Q: The target is an HTH luxR-type domain-containing protein from Actinomycetes.

Target sequence: MHEPAGPAAIPSLSDREIEVLLAWFAADSKTDTAKALYIAPCTVHTHITRVRAKYEAVGRPAQTKAALFARAIQDGLTSVDSW

Starting minibinder: SALEHSVARLRSAPGKELVKVIWEIYVALPWTDKEVHILLETYRQALLENYPDPAEGERYARFMADILYAD

In silico complex, binder last:
């Protein structure tokens, strides 16, 4: 097993995982995220759990919304200008 | 430490620079959940105390609080 050299390892998030994550940043809660996306709250939870697992797998664990927000900015999924 | 340096940077930053400073700090390292909490709370206090336009400082502080405290 090799750790990447150079830039931070970026996990391979699916388009749906990115969509759920960014909608969560815009929302007050996972329940409001679910409403905005017209999906069940358990589906939001499942996607966020997968995102957390993917960051952990690349050695960049982030559990909270704030930590994931930092990861998303670092990885170019969003920018501070968007918020 | 990088955390202590960053906290000091936020506390000493001119109010008009706070948004730029927190953005630079926030993206610089893979901060742990606990470190992000400390940095965001320091930033929220600085915005509420020092940002030139109080209404705009409150808006920035509320977004970061939603990021920090939303479920």
């Amino acid at each position: 097993m090799h750790e990447p050299a150079g830039p931070a390892a970026i996990p391979s998030l699916s388009d749906r995982e990115i969509e759920v994550l960014l909608a969560w940043f815009a929302a007050d809660s996972k329940t409001d995220t679910a409403k905005a996306l017209y999906i069940a709250p358990c589906t939001v939870h499942t996607h966020i759990t997968r995102v957390r697992a993917k960051y952990e797998a690349v050695g960049r664990p982030a559990q909270t919304k704030a930590a994931l927000f930092a990861r998303a900015i670092q990885d170019g999924l969003t920018s501070v200008d968007s918020w | 430490s990088a955390l202590e340096h960053s906290v000091a940077r936020l506390r000493s930053a001119p109010g008009k620079e706070l948004v730029k400073v927190i953005w630079e700090i926030y993206v610089a390292l893979p901060w742990t959940d606990k470190e992000v909490h400390i940095l965001l709370e320091t930033y929220r206090q600085a915005l509420l105390e020092n940002y030139p336009d109080p209404a705009e400082g409150e808006r920035y502080a509320r977004f970061m609080a939603d990021i920090l405290y939303a479920d």

A: All structures and binding outcomes here are predictions from a modeled interface, not measurements.

Q: The first step makes three binder swaps: W to F at position 23, Y to L at 26 and D to I at 71. Y26 rests against the target's F69, A70 and I73, while W23 and D71 only graze the target. What happens?

A: The variant is a far poorer predicted binder, with no reliable placement on the target. No single swap can be blamed, and the starting design remains the parent.

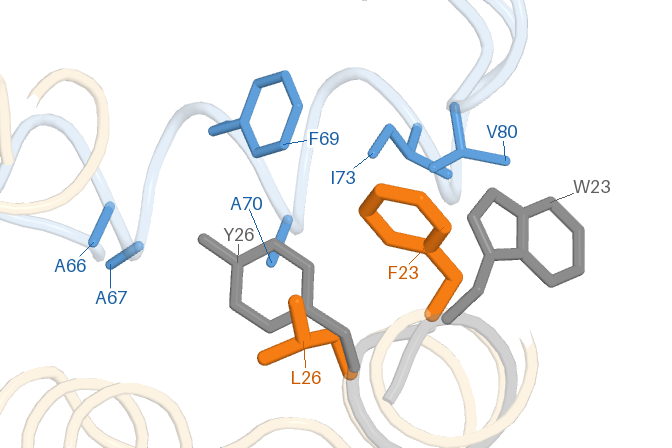
W to F at position 23 and Y to L at 26, overlaid on the parent's pose, with old side chains gray, new ones orange and target residues, including F69, I73 and V80, blue. Dashes in these pictures mark polar contacts in a single prediction; the discussion ignores those that don't recur across predictions.

Q: What about Y to R at position 26 alone, facing that same patch?

A: This is predicted to destabilize the complex severely, and the binding position becomes uncertain. The patch is nonpolar, so it probably accommodates a charge badly.

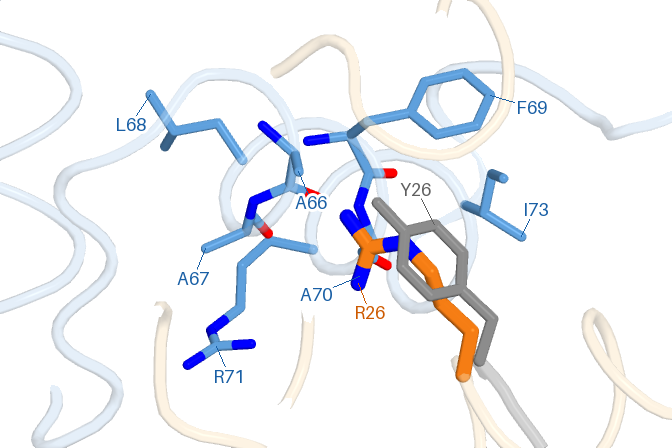
Y to R at position 26, overlaid on the parent's pose near target F69, A70 and I73.

Q: The binder's I67, in helix 4, nestles among target F25, K65, A66 and F69. How does I to D at position 67 fare?

A: It gives a much poorer predicted binder that has no dependable pose. Burying a carboxylate between two phenylalanines would likely cost it its water with little in return.

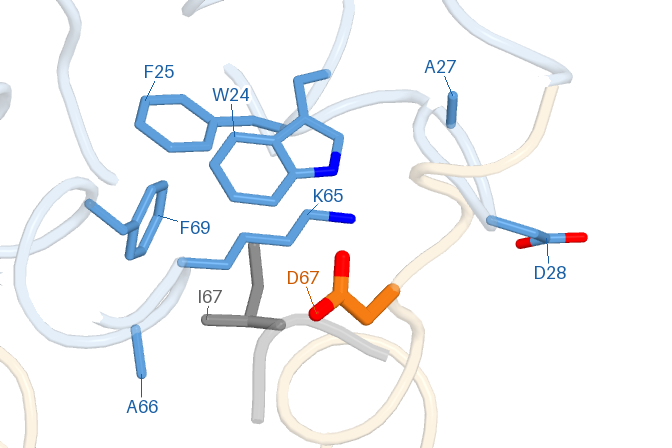
I to D at position 67, overlaid on the parent's pose near target F25, K65, A66 and F69.

Q: The binder's last residue, D71, brushes target W24, D28, S29 and K30. And D to Y at position 71?

A: Predicted binding is far poorer, again without a trustworthy pose. A bulky ring may fit badly here, though such light contacts don't explain so large a loss.

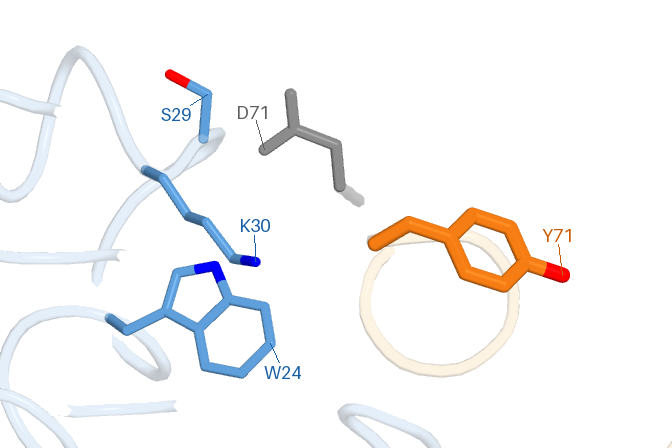
D to Y at position 71, beside target W24, S29 and K30.

Q: Next is W to Q at position 23, in helix 2, where the tryptophan hardly reaches target I73 and V80.

A: That swap is predicted to stabilize the complex greatly, and the variant becomes the parent. Q23 lies against target S79 and V80 and hydrogen-bonds to the V80 backbone. Elsewhere, binder Y26 gains contact with V80 and binder D33 with target A62 and A67, while binder A70 leaves target K65. A slim amide can apparently satisfy a backbone group that the large indole could not.

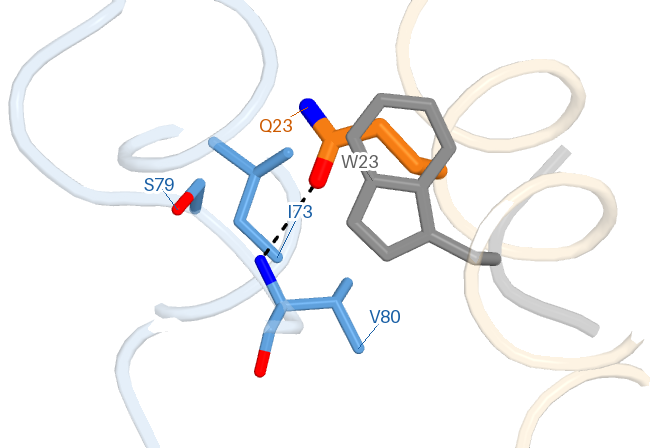
W to Q at position 23, with target I73, S79 and V80.

Q: On this new parent, what does D to Q at position 71 do, where the aspartate skims target W24 and D28 through K30?

A: Predicted binding is about the same, so the parent stays. Glutamine skims the same residues, suggesting that the negative charge is dispensable.

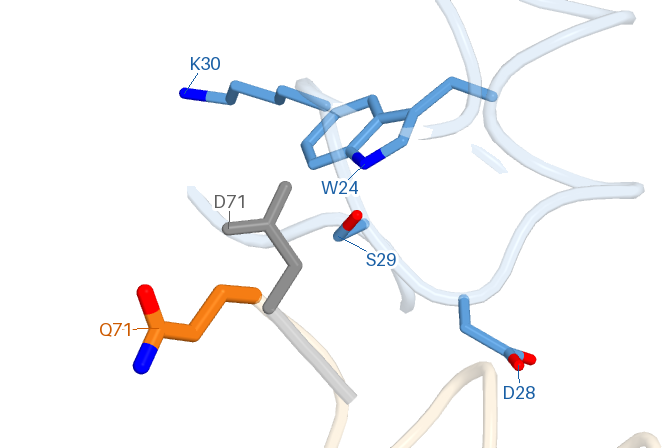
D to Q at position 71, with target W24, D28, S29 and K30.

Q: Binder D66, in helix 4, sits close to another acid, the target's D28. What follows from D to K at position 66?

A: The result is a better predicted binder, and it is carried forward. K66 forms a salt bridge with D28, leans on target A27 and hydrogen-bonds to the backbone of target A26. Binder D71 also gains a backbone hydrogen bond to target W24. Relief of charge repulsion, together with hydrogen bonding to the target's backbone, is the likely benefit.

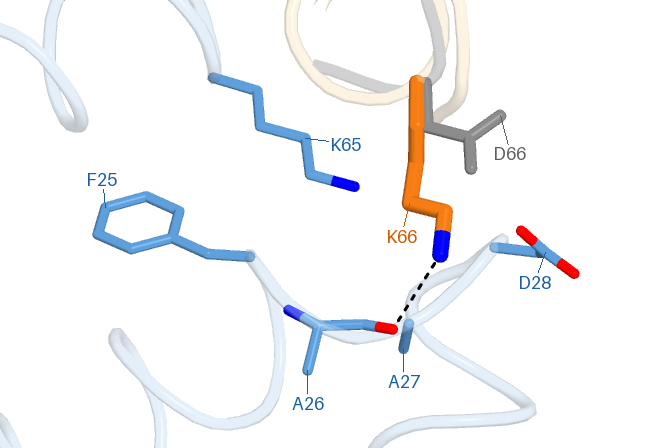
D to K at position 66, with target A26, A27 and D28.

Q: Then K to W at position 66, replacing the lysine that contacts those three target residues?

A: It is predicted to destabilize the complex sharply. Tryptophan rests on target D28, and binder D71 meets target S29, but the lysine's hydrogen bond and salt bridge are gone. A large ring seems a poor partner for this polar site.

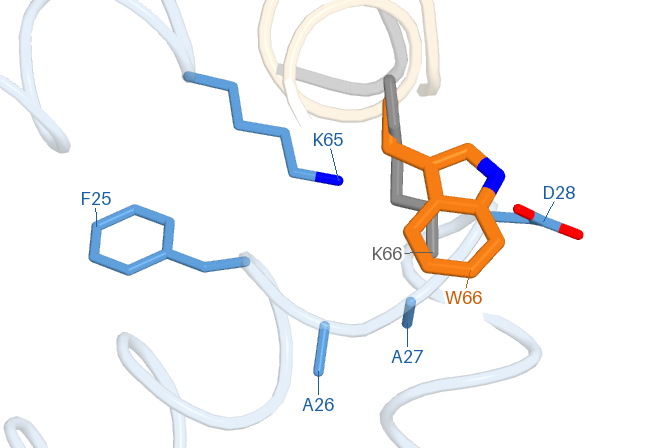
K to W at position 66, with target A26, A27 and D28.

Q: Now P to D at position 30, K to V at 66 and D to Y at 71 come together. Loop residue P30 grazes target R71 and Q74, K66 pairs with target D28, and D71 makes backbone hydrogen bonds to target W24 and K30.

A: This combination is a far poorer predicted binder and cannot be placed with confidence. Valine lacks lysine's polar group, which may contribute, but the three effects can't be separated.

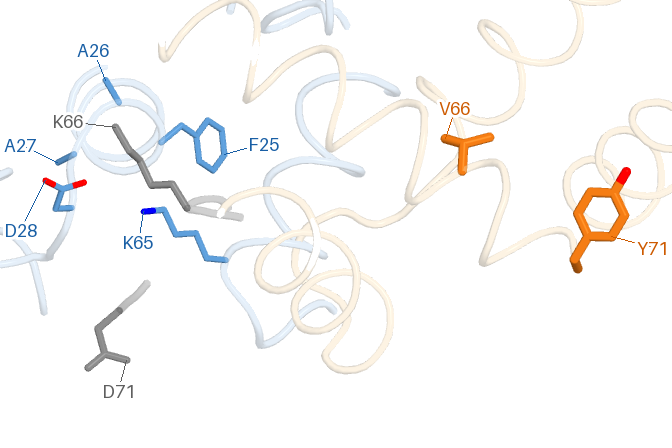
K to V at position 66 and D to Y at 71, overlaid on the parent's pose near target A26, D28 and K65.

Q: And D to Y at position 71 alone, now that the parent has those bonds to target W24 and K30?

A: The swap is predicted to destabilize this complex too. Y71 loses both bonds and only brushes target D28 through K30, while binder A70 shifts from target D28 to K65. The ring may push the binder's tail out of place.

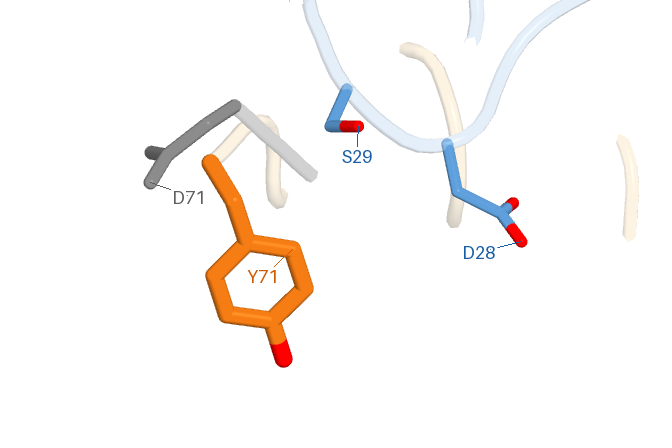
D to Y at position 71, with target D28 and S29.

Q: What about N in place of the lysine that bridges to target D28, that is, K to N at position 66?

A: It is neither a better nor a poorer predicted binder, and K66 stays. Asparagine hydrogen-bonds to target K65 and to the backbone of target F25 and A27. The salt bridge therefore looks replaceable by neutral polar contacts.

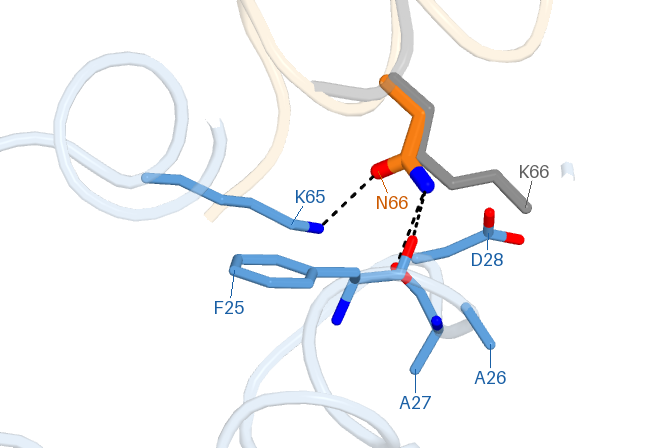
K to N at position 66, with target F25, A27, D28 and K65.

Q: Binder D33, in helix 3, touches target A62, Q63 and A67, and hydrogen-bonds to the backbone of target Q63 and T64 and to the T64 side chain. How does D to L at position 33 turn out?

A: Leucine makes a much poorer predicted binder. It keeps only the A67 contact, while binder W31 loses its backbone bond to target R71 and binder V36 parts from A67. The aspartate probably anchors this region through hydrogen bonds that a hydrocarbon side chain cannot make.

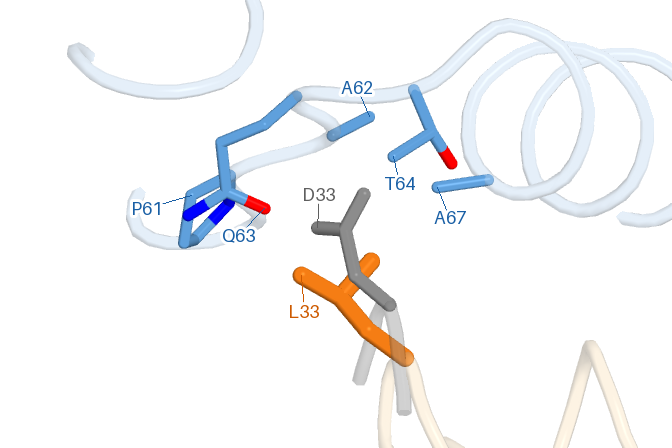
D to L at position 33, with target A62, Q63, T64 and A67.

Q: The binder's loop residue L29 bonds through its backbone to target Q74. What comes of L to Q at position 29?

A: The complex's predicted stability is essentially unchanged, and the parent is kept. The bond to Q74 persists, presumably because it doesn't involve the swapped side chain.

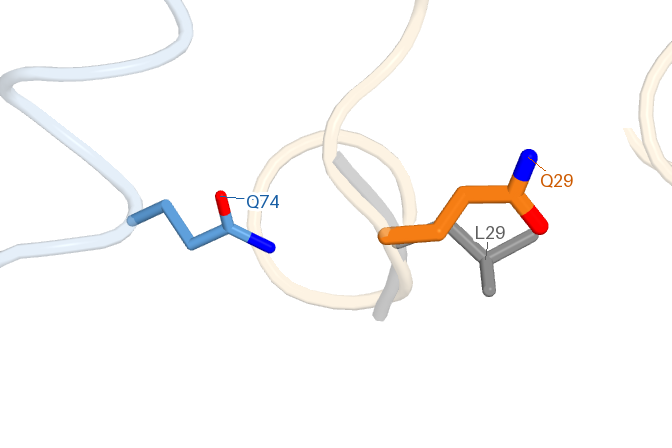
L to Q at position 29, with target Q74.

Q: In helix 4, binder F63 lies against target F69 and W83. And F to D at position 63?

A: It is about as good a predicted binder as the parent, which stays. D63 only grazes W83. Binder L40 moves from target A66 to F69, binder Y26 leaves target V80, and binder R59 loses its bond to the W83 backbone. The L40 shift might compensate in part, but the contacts don't really explain the tolerance.

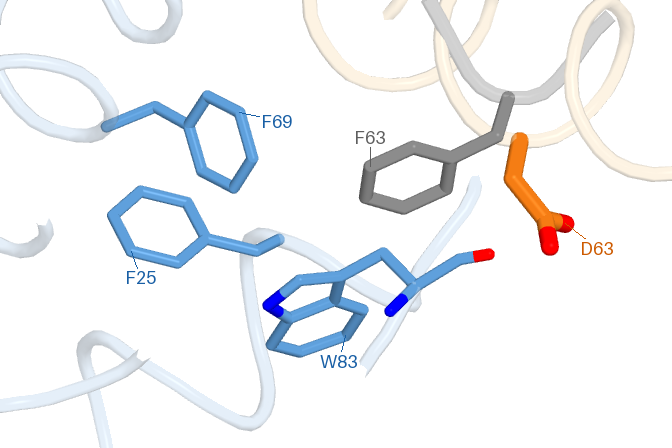
F to D at position 63, with target F25, F69 and W83.

Q: The next step combines I to N at position 22, I to F at 67 and A to M at 70. In the parent, I22 touches target V80, I67 meets target F25, A66 and F69, and A70 rests on target D28.

A: Together they are predicted to destabilize the complex. N22 scarcely reaches V80, although F67 keeps its neighbors and adds target K65, and M70 stays on D28. Binder L40, R59 and F63 lose contacts with target A66, W83 and F69, respectively. Lost nonpolar packing at 22 or crowding by the larger residues could be responsible.

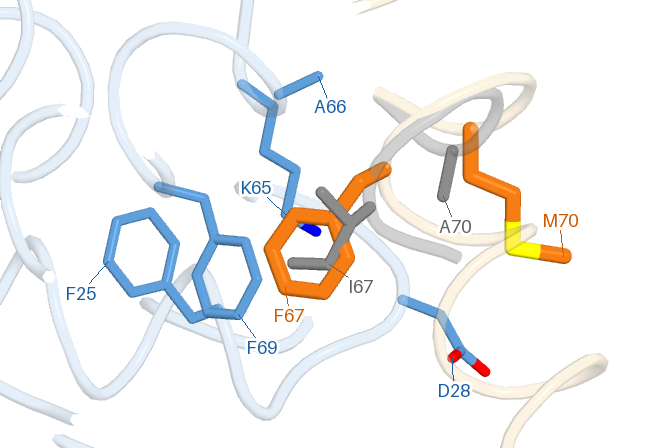
I to F at position 67 and A to M at 70, with target F25, D28, K65 and F69.

Q: What about E to D at position 17, K to N at 66 and D to Q at 71? E17, in helix 2, has no lasting target contact, K66 engages target A26 through D28, and D71 bonds to target W24 and K30.

A: Predicted binding holds level, so none is adopted. D17 has no steady partner either. N66 hydrogen-bonds to target D28, K65 and the A27 backbone, and Q71 keeps the backbone bond to W24 but not to K30. One set of polar contacts seems to stand in for another.

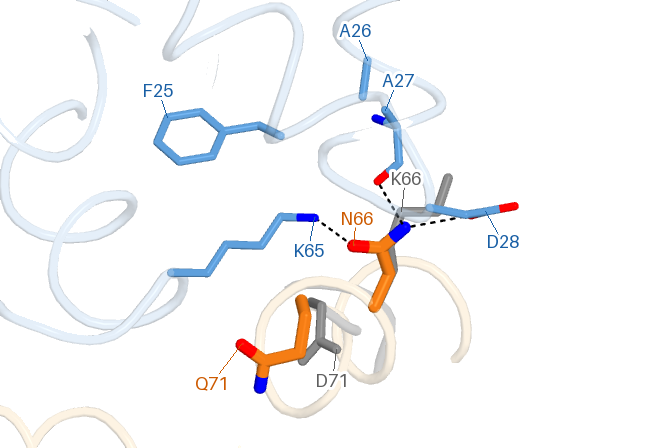
K to N at position 66 and D to Q at 71, with target A27, D28 and K65.

Q: Another step has Y to L at position 26, Y to R at 60 and A to N at 70. Y26 covers target F69, A70, I73 and V80, Y60 in helix 4 touches target W83, and binder A70 touches target D28.

A: This variant is a better predicted binder and becomes the parent. L26 gives up the tyrosine's packing but makes a backbone hydrogen bond to target Q74. R60 forms a salt bridge with target D81, and N70 stays on D28 while adding a backbone bond to target K65. The polar gains may outweigh the lost packing, though no single swap can be credited.

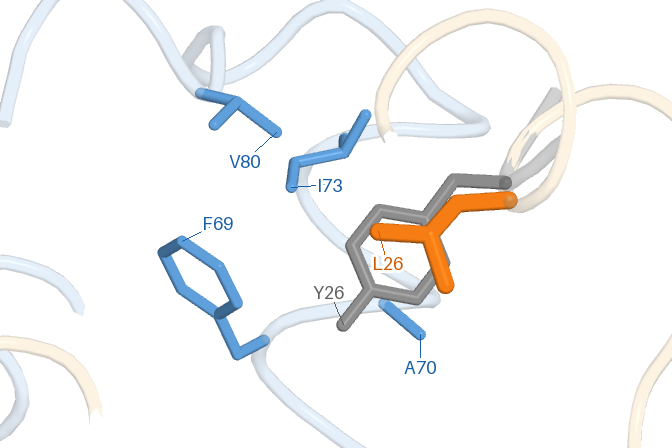
Y to L at position 26, with target F69, A70, I73 and V80.

Q: Binder D71 still bonds through its backbone to target W24. What does D to L at position 71 do?

A: It is predicted neither to stabilize nor to destabilize the complex, so D71 remains. Leucine keeps the bond, as might be expected of a main-chain contact.

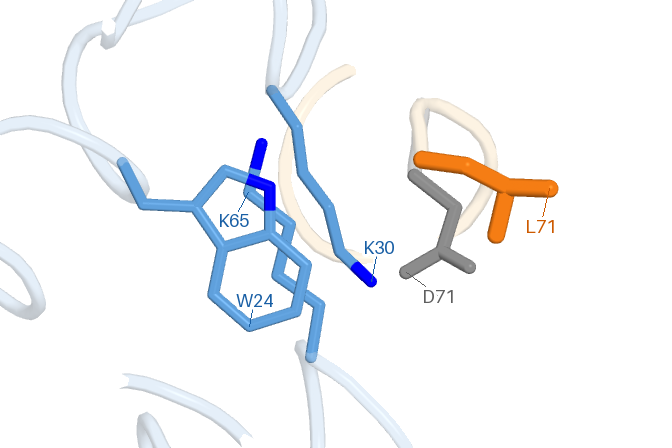
D to L at position 71, with target W24, K30 and K65.

Q: Which design ranks highest overall?

A: The one carrying Q23, L26, R60, K66 and N70. It is a far better predicted binder than the start, with a confidently modeled interface.

Its sequence: SALEHSVARLRSAPGKELVKVIQEILVALPWTDKEVHILLETYRQALLENYPDPAEGERRARFMAKILYND

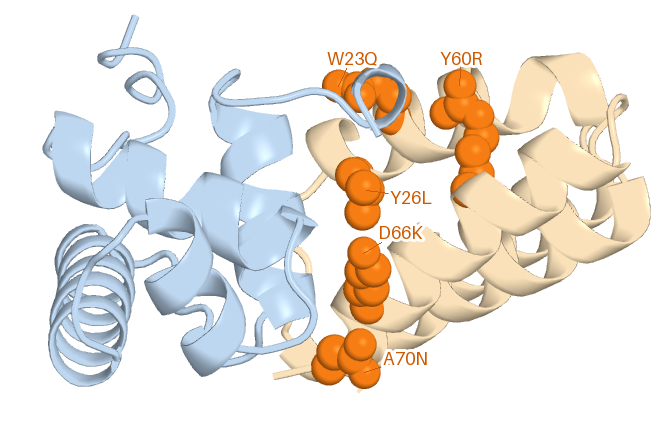
The whole final complex, with the target pale blue, the binder pale orange and side chains that differ from the start as orange spheres.

Q: So what does this target want from a binder?

A: The predictions favor a nonpolar center ringed by polar contacts. In the center, binder V36, L40, M64 and I67 cover the target surface formed by F25, A66, A67 and F69. Around it, they favor aspartate at 33 for the target's Q63 and T64, glutamine at 23 for its V80 backbone, and lysine or asparagine at 66 for the region around its D28. Binder L26, R60 and N70 are favored as a set.

The predictions argue against arginine at 26, aspartate at 67, leucine at 33, tryptophan at 23 or 66, an acid at 66 and tyrosine at 71. They leave more freedom elsewhere, accepting glutamine at 29, aspartate at 63, and glutamine or leucine at 71.